# Residue replacements in a nanobody designed against 4-hydroxy-4-methyl-2-oxoglutarate aldolase

The target is 4-hydroxy-4-methyl-2-oxoglutarate aldolase from unclassified Gammaproteobacteria.

Target sequence: MNTPDLSDKYPDKDFLLDFQSYSRIKSMHGQVSTVFCPDDNSLVREMLSEDGQQKILFVDGVKSENVALLGDNLVELAKENNWRGIIVNGRIRDAEIISKMDIAVFALGTCPRKSNKNNSGKKDIELLVDELTIKPNDWIYADINGILLSDSELEI

Starting nanobody, numbered sequentially along the chain: QVQLQESGGGLVQAGGSLRLSCAASGRIDNMFNNGWFRQAPGTEREFVAAIFHSNGYMYYADSVKGRFTISIDKAKNTVYLQMNSLKPEDTAVYYCAAFDIRSRRLTPAYWGQGTQVTVSS

All structures and effects on binding described here are computed, not measured by experiment.

## The CDR2 tyrosines and the CDR3 loop

The first mutant combines Y57→N in the binder's CDR2 with R105→K in CDR3, and the predicted change in binding is a large decrease. In the starting design, Y57 rests against target F36, K122 and I125, while R105 touches target L132 and forms a salt bridge with target D14. Asparagine offers less surface than tyrosine, and lysine keeps the charge of arginine without its flat guanidinium group. Either loss could matter, but the mutant has no reliable modelled position on the target. The starting design is retained.

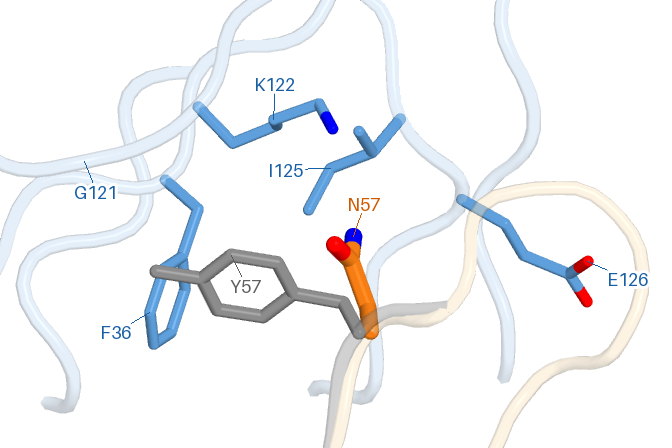
Y57→N overlaid on the earlier pose near target F36, K122 and I125, with the old side chain gray, the new one orange and target residues blue. Dashes in these pictures mark polar contacts in a single prediction; some don't hold up in repeat predictions, and the text doesn't count them.

With S54→Y and Y59→L, predicted binding suffers greatly. Binder S54 has no steady contact beforehand, whereas Y59 lies against target F36, L127 and L128 and hydrogen bonds to the backbone of target E126. The mutant cannot be placed with confidence. Leucine lacks both the ring and the hydroxyl of tyrosine, a plausible cause, although added bulk at position 54 may also interfere.

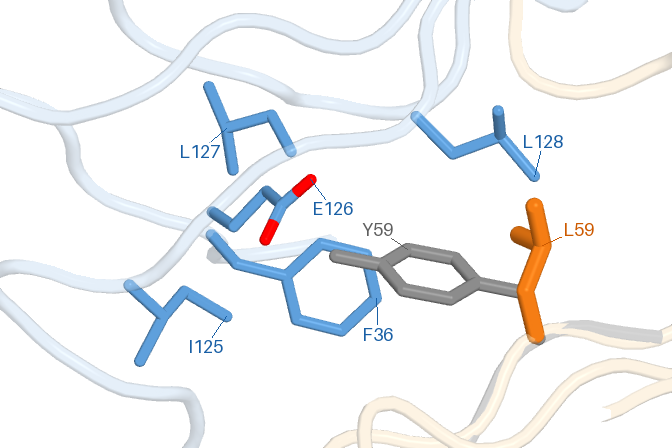
Y59→L overlaid on the earlier pose, with target F36, E126, L127 and L128.

The binder bearing M31→E and I101→T is predicted to stick to the target better than the starting design. Position 31, in CDR1, makes no steady contact as either residue, and position 101 keeps its backbone hydrogen bond to target K135. Both side chains become more polar, but these contacts do not explain the gain. The two replacements are carried forward.

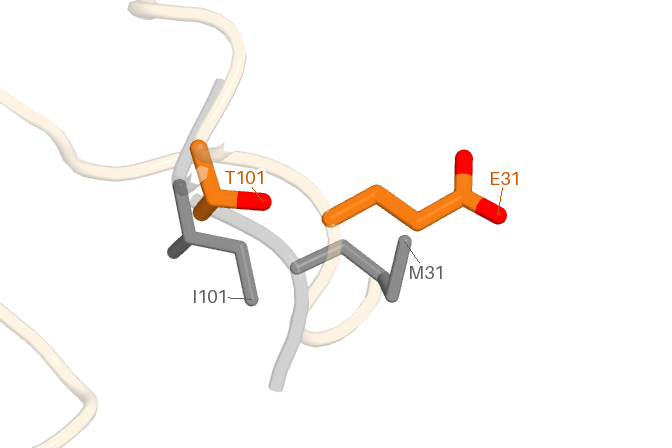
I101→T and M31→E, with no target residue close enough to be drawn.

For Y57→N with M58→A, the computed change in binding is essentially none. N57 still reaches target F36 and I125 but loses target K122, and binder Y59 picks up contact with target F36. Position 58 has no steady contact before or after. The ring at position 57 thus appears dispensable here, which casts suspicion on R105→K in the first mutant. The best design so far is unchanged.

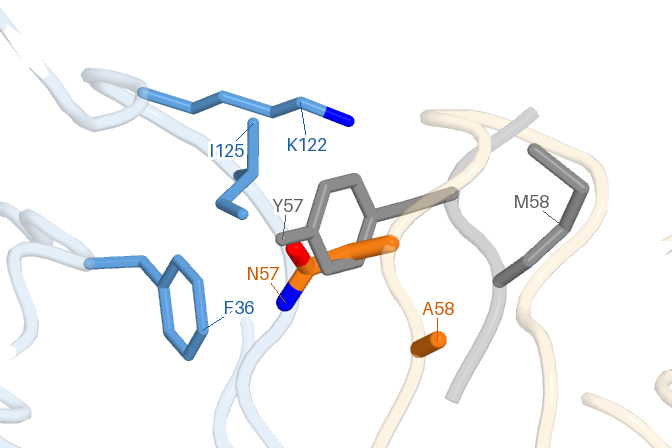
Y57→N and M58→A, with target F36, K122 and I125.

## The CDR3 arginines and the CDR2 loop

When S54→K is paired with R104→Q, modelled binding suffers severely. In the best design so far, S54 hydrogen bonds to target E126. Binder R104 lies against target D14, L132, L149 and S150, hydrogen bonds with target T133 through both backbone and side chain, and forms a salt bridge with target D138. Glutamine is shorter and uncharged, so it cannot supply that bridge. No dependable complex emerges, however, and the lysine at position 54 may share the blame.

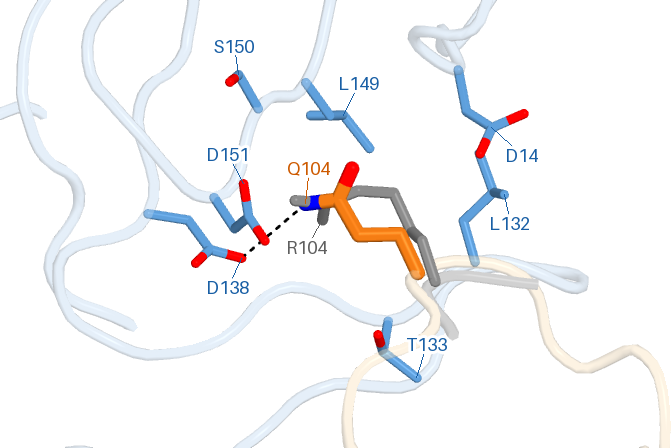
R104→Q among target D14, L132, T133, D138 and L149.

The mutant carrying N55→R and Y59→G is expected to hold the target far less well than the best design so far. Before the replacements, N55 touches target I125, and Y59 covers target L127 and L128 while bonding to the backbone of target E126. Glycine removes that side chain altogether, and arginine brings a long, charged group to a position beside a nonpolar residue. Both are plausible reasons why the mutant finds no well-defined position.

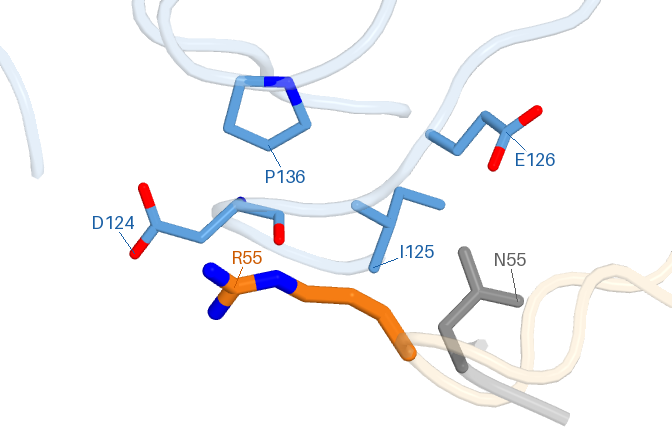
N55→R near target D124, I125, E126 and P136.

The predicted effect of Y57→N with R105→F is a large decrease in binding. Phenylalanine could in principle lie against target L132 as R105 does, but it cannot pair with the charge of target D14. The new contacts are too uncertain to read. Since Y57→N is tolerated alongside M58→A in the same background, R105→F is the likelier cause.

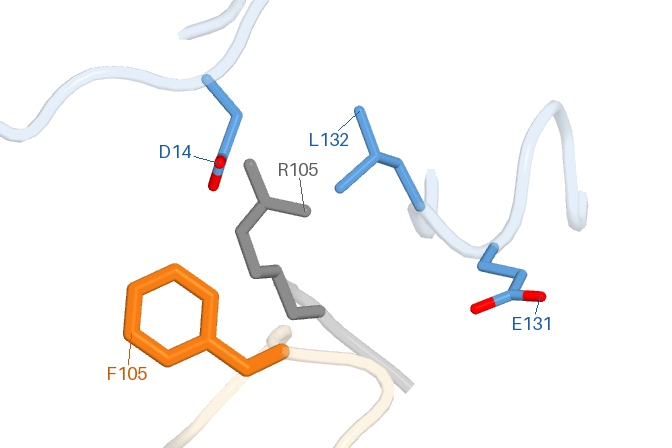
R105→F overlaid on the earlier pose, with target D14, E131 and L132.

With F52→Y and R105→L, computed binding suffers heavily. Binder F52 sits against target E126 and T133, where an added hydroxyl would need both room and a bonding partner. Leucine at position 105 removes the positive charge next to target D14. The mutant has no trustworthy arrangement on the target, so the two effects cannot be separated, and neither replacement is kept.

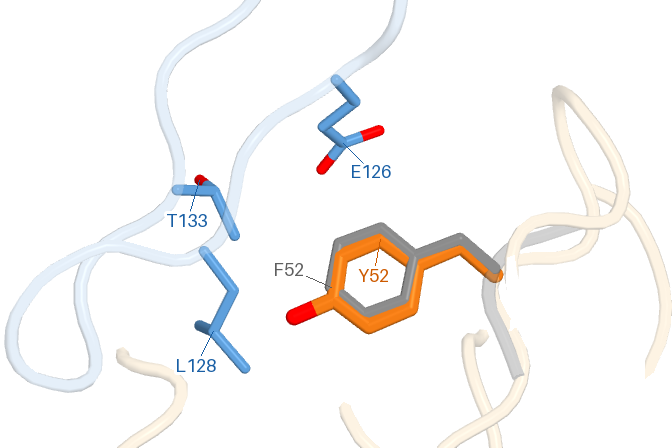
F52→Y overlaid on the earlier pose, with target E126, L128 and T133.

The binder bearing N55→G and Y57→N is predicted to stick far better than the best design so far. G55 only grazes target K122 and I125, whereas N55 rests directly on the latter. N57 keeps contact with target F36 and I125 and adds a hydrogen bond to the backbone of target E126. Nearby, binder Y59 gains contact with target F36 and V62 and a hydrogen bond to target D60.

Y57→N brings no predicted gain when paired with M58→A, so the benefit seems to depend on the glycine, alone or together with N57. Glycine permits backbone angles that other residues resist, and it may let CDR2 settle more closely onto the target. Both replacements are carried forward.

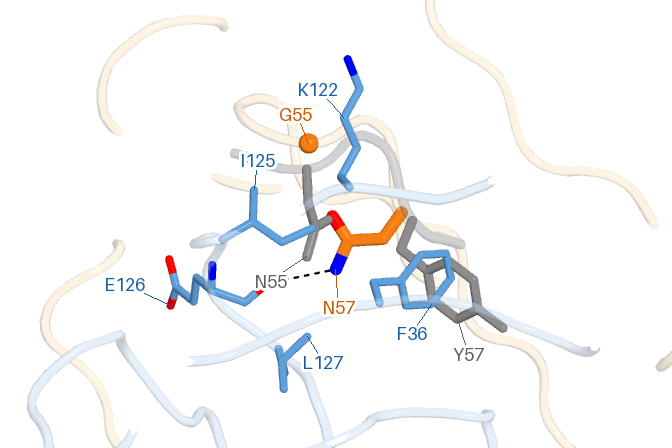
Y57→N and N55→G, with the old binder overlaid on the new pose near target F36, K122, I125 and E126.

## The surface around target L128 and T133

For F52→Y with R105→S, the modelled change in binding is a large decrease. F52 now contacts target E126, L128 and T133, and R105 still meets target D14 and L132. Serine is probably too short to reach these partners, though the mutant's placement is unresolved. Both mutants with F52→Y also replace R105, so the tyrosine's own effect is unknown.

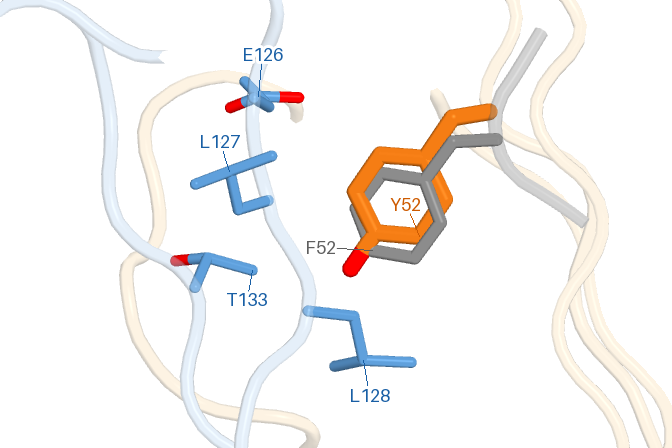
F52→Y beside target E126, L127, L128 and T133.

With Y59→F and L106→K, predicted binding suffers sharply. At this stage Y59 hydrogen bonds to target D60 and the backbone of target L128, which phenylalanine cannot do without a hydroxyl. Binder L106 leans on target L128 and E131, and lysine would put a charge into that partly nonpolar contact. Either replacement could account for the lack of a convincing complex, and neither is kept.

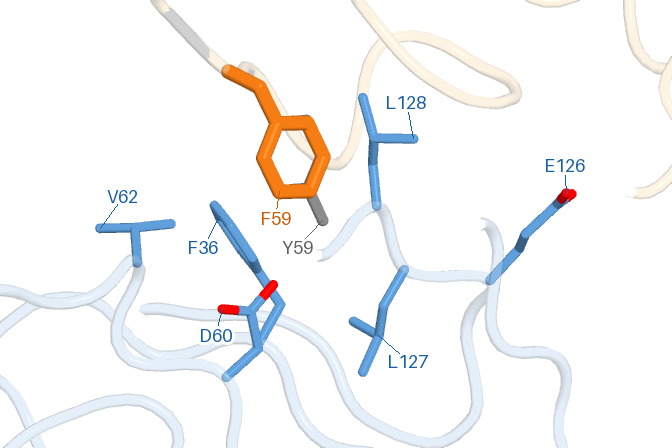
Y59→F overlaid on the earlier pose, with target F36, D60, V62 and L128.

The mutant carrying S103→N and L106→I is expected to hold the target better than the best design so far. I106 preserves the contacts with target L128 and E131, including the backbone-to-backbone hydrogen bond with the latter. N103 only brushes target T133, losing the backbone hydrogen bond made by S103, and binder R105 loses its contact and salt bridge with target D14. Isoleucine branches close to the backbone and favors an extended chain, which may suit this pairing, but the contacts alone do not explain the improvement. Both replacements are carried forward.

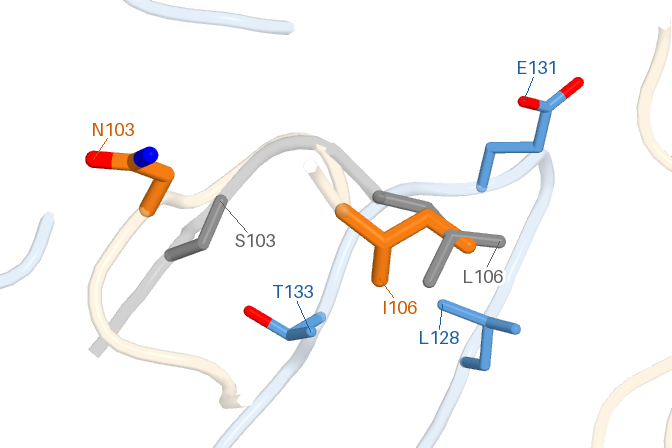
L106→I and S103→N, with target L128, E131 and T133.

The computed effect of F52→A with T101→S is a large decrease in binding. A52 still touches target L128 but no longer reaches target E126. In the best design so far, T101 hydrogen bonds to target E126 and lies against both it and target T133, whereas S101 keeps only the backbone bond to target K135.

The losses spread further: binder framework residue F47 leaves target L128 and E131, and binder N57 leaves target I125. The salt bridge from binder R105 to target D14 returns without compensating. The phenyl ring and threonine methyl group may together fill space that supports the surrounding interface, and both are retained.

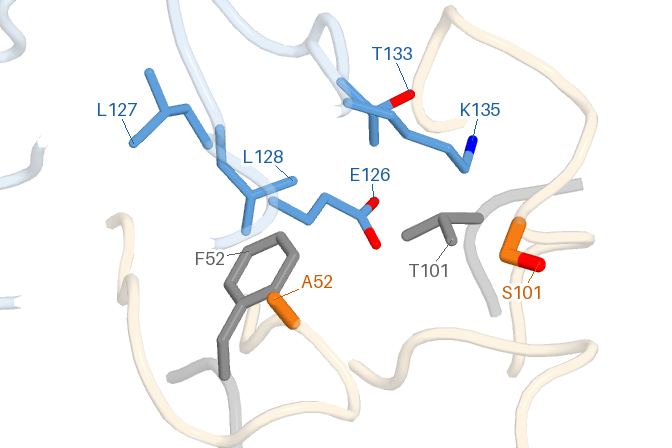
T101→S and F52→A, with target E126, L128, T133 and K135.

## The interface edge and the backbone contacts

With F32→Y and M58→T, predicted binding is essentially unaffected. Binder position 32 has no steady contact with either ring. M58 only skims target F36, and T58 is similarly loose against target F36 and V62. Both positions appear peripheral, and the best design so far stands.

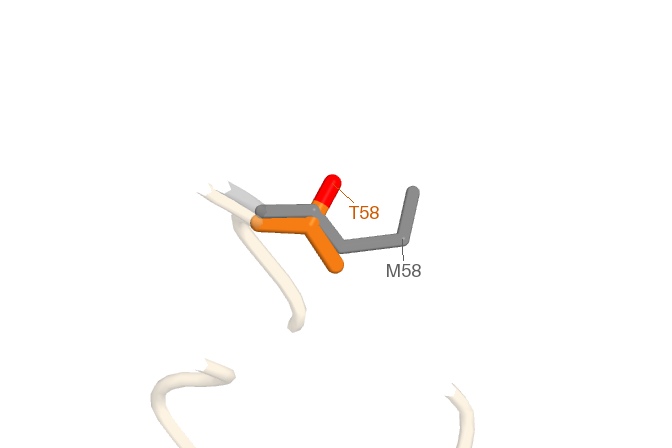
M58→T, with no target residue close enough to be drawn.

The binder bearing N57→P and A109→N is predicted to stick less well than the best design so far. P57 keeps contact with target F36 but loses target I125 and the hydrogen bond to the backbone of target E126. Position 109 has no steady contact in either form. Elsewhere, binder N103 gains a backbone bond to target T133 and binder R105 regains its bridge to target D14, while binder I106 stops resting against target E131. Proline's inability to donate a hydrogen bond is a plausible cause of the decline, and the pair is not kept.

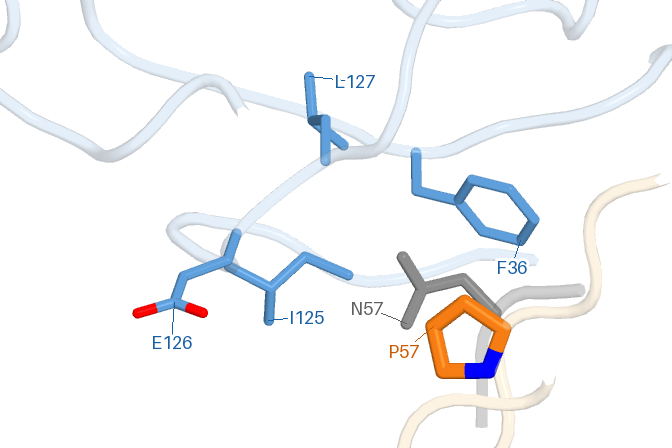
N57→P beside target F36, I125, E126 and L127.

For S54→T with R104→Y, the expected change in binding is a large decrease. Binder S54 makes only glancing contact with target K122, while R104 now forms salt bridges with target D138 and D151 in addition to its bonds with target T133. Tyrosine offers bulk but no positive charge for this acidic site. That is the more likely explanation, although the mutant's contacts cannot be modelled reliably.

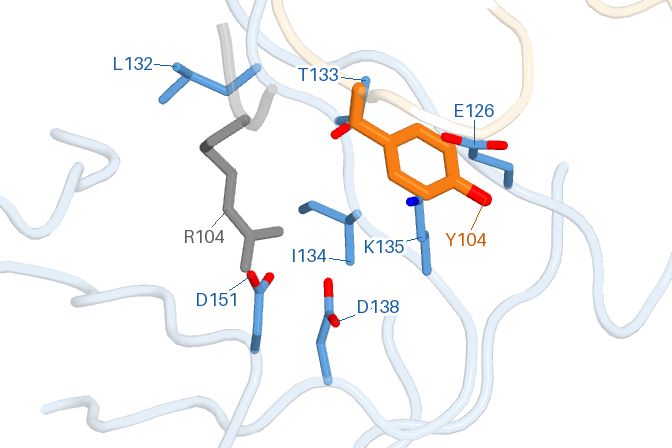
R104→Y overlaid on the earlier pose, with target L132, T133, D138 and D151.

With F52→G and R104→P, modelled binding suffers greatly. Glycine removes the ring that lies against target E126 and L128. Proline removes the charge facing target D138 and D151, and its lack of a backbone NH could disrupt pairing with target T133. The mutant has no credible placement, and both replacements may contribute.

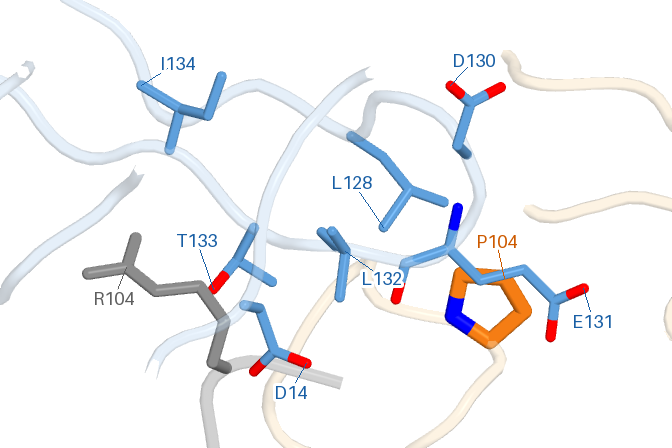
R104→P overlaid on the earlier pose, with target D14, E131, L132 and T133.

## The interface as a whole

The best design overall carries M31→E, N55→G, Y57→N, I101→T, S103→N and L106→I. It is predicted to bind far better than the starting nanobody, and its interface is modelled with confidence.

Final sequence: QVQLQESGGGLVQAGGSLRLSCAASGRIDNEFNNGWFRQAPGTEREFVAAIFHSGGNMYYADSVKGRFTISIDKAKNTVYLQMNSLKPEDTAVYYCAAFDTRNRRITPAYWGQGTQVTVSS

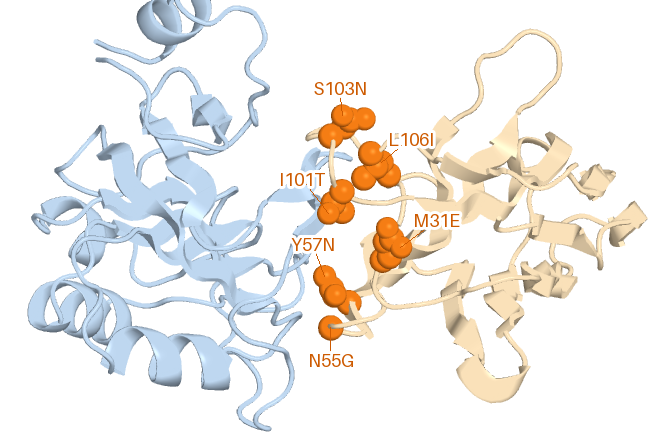
The whole final complex, with the target pale blue, the binder pale orange and the side chains that differ from the start as orange spheres.

The predictions favor a binder that follows the target segment from I125 to K135, covering its nonpolar side chains and hydrogen bonding to its backbone. In CDR2 they favor tyrosine at position 59, whose ring meets target F36, V62, L127 and L128 and whose hydroxyl bonds to target D60. They also favor a flexible glycine at 55 together with a small hydrogen bond donor, asparagine, at 57. Around target L128, the preferred binder side chains are hydrophobic: F47, F52 and I106. Binder T101 supplies a compact polar partner for target E126, and framework K65 bonds to the backbone of target V62.

In CDR3, the predictions favor arginine at 104, where its length and charge suit target D138 and D151. They also support keeping arginine at 105, since every mutant replacing it fares far worse. Its salt bridge is unlikely to be the whole reason, because the final design does without it.

The changes to avoid, as modelled, are shrinking binder F52 and T101, removing the ring or hydroxyl of Y59, replacing either arginine, putting lysine at 106, and placing proline at 57 or 104. Binder positions 31, 32 and 58 appear more tolerant. Because every mutant carries two replacements, these preferences for individual positions remain inferences.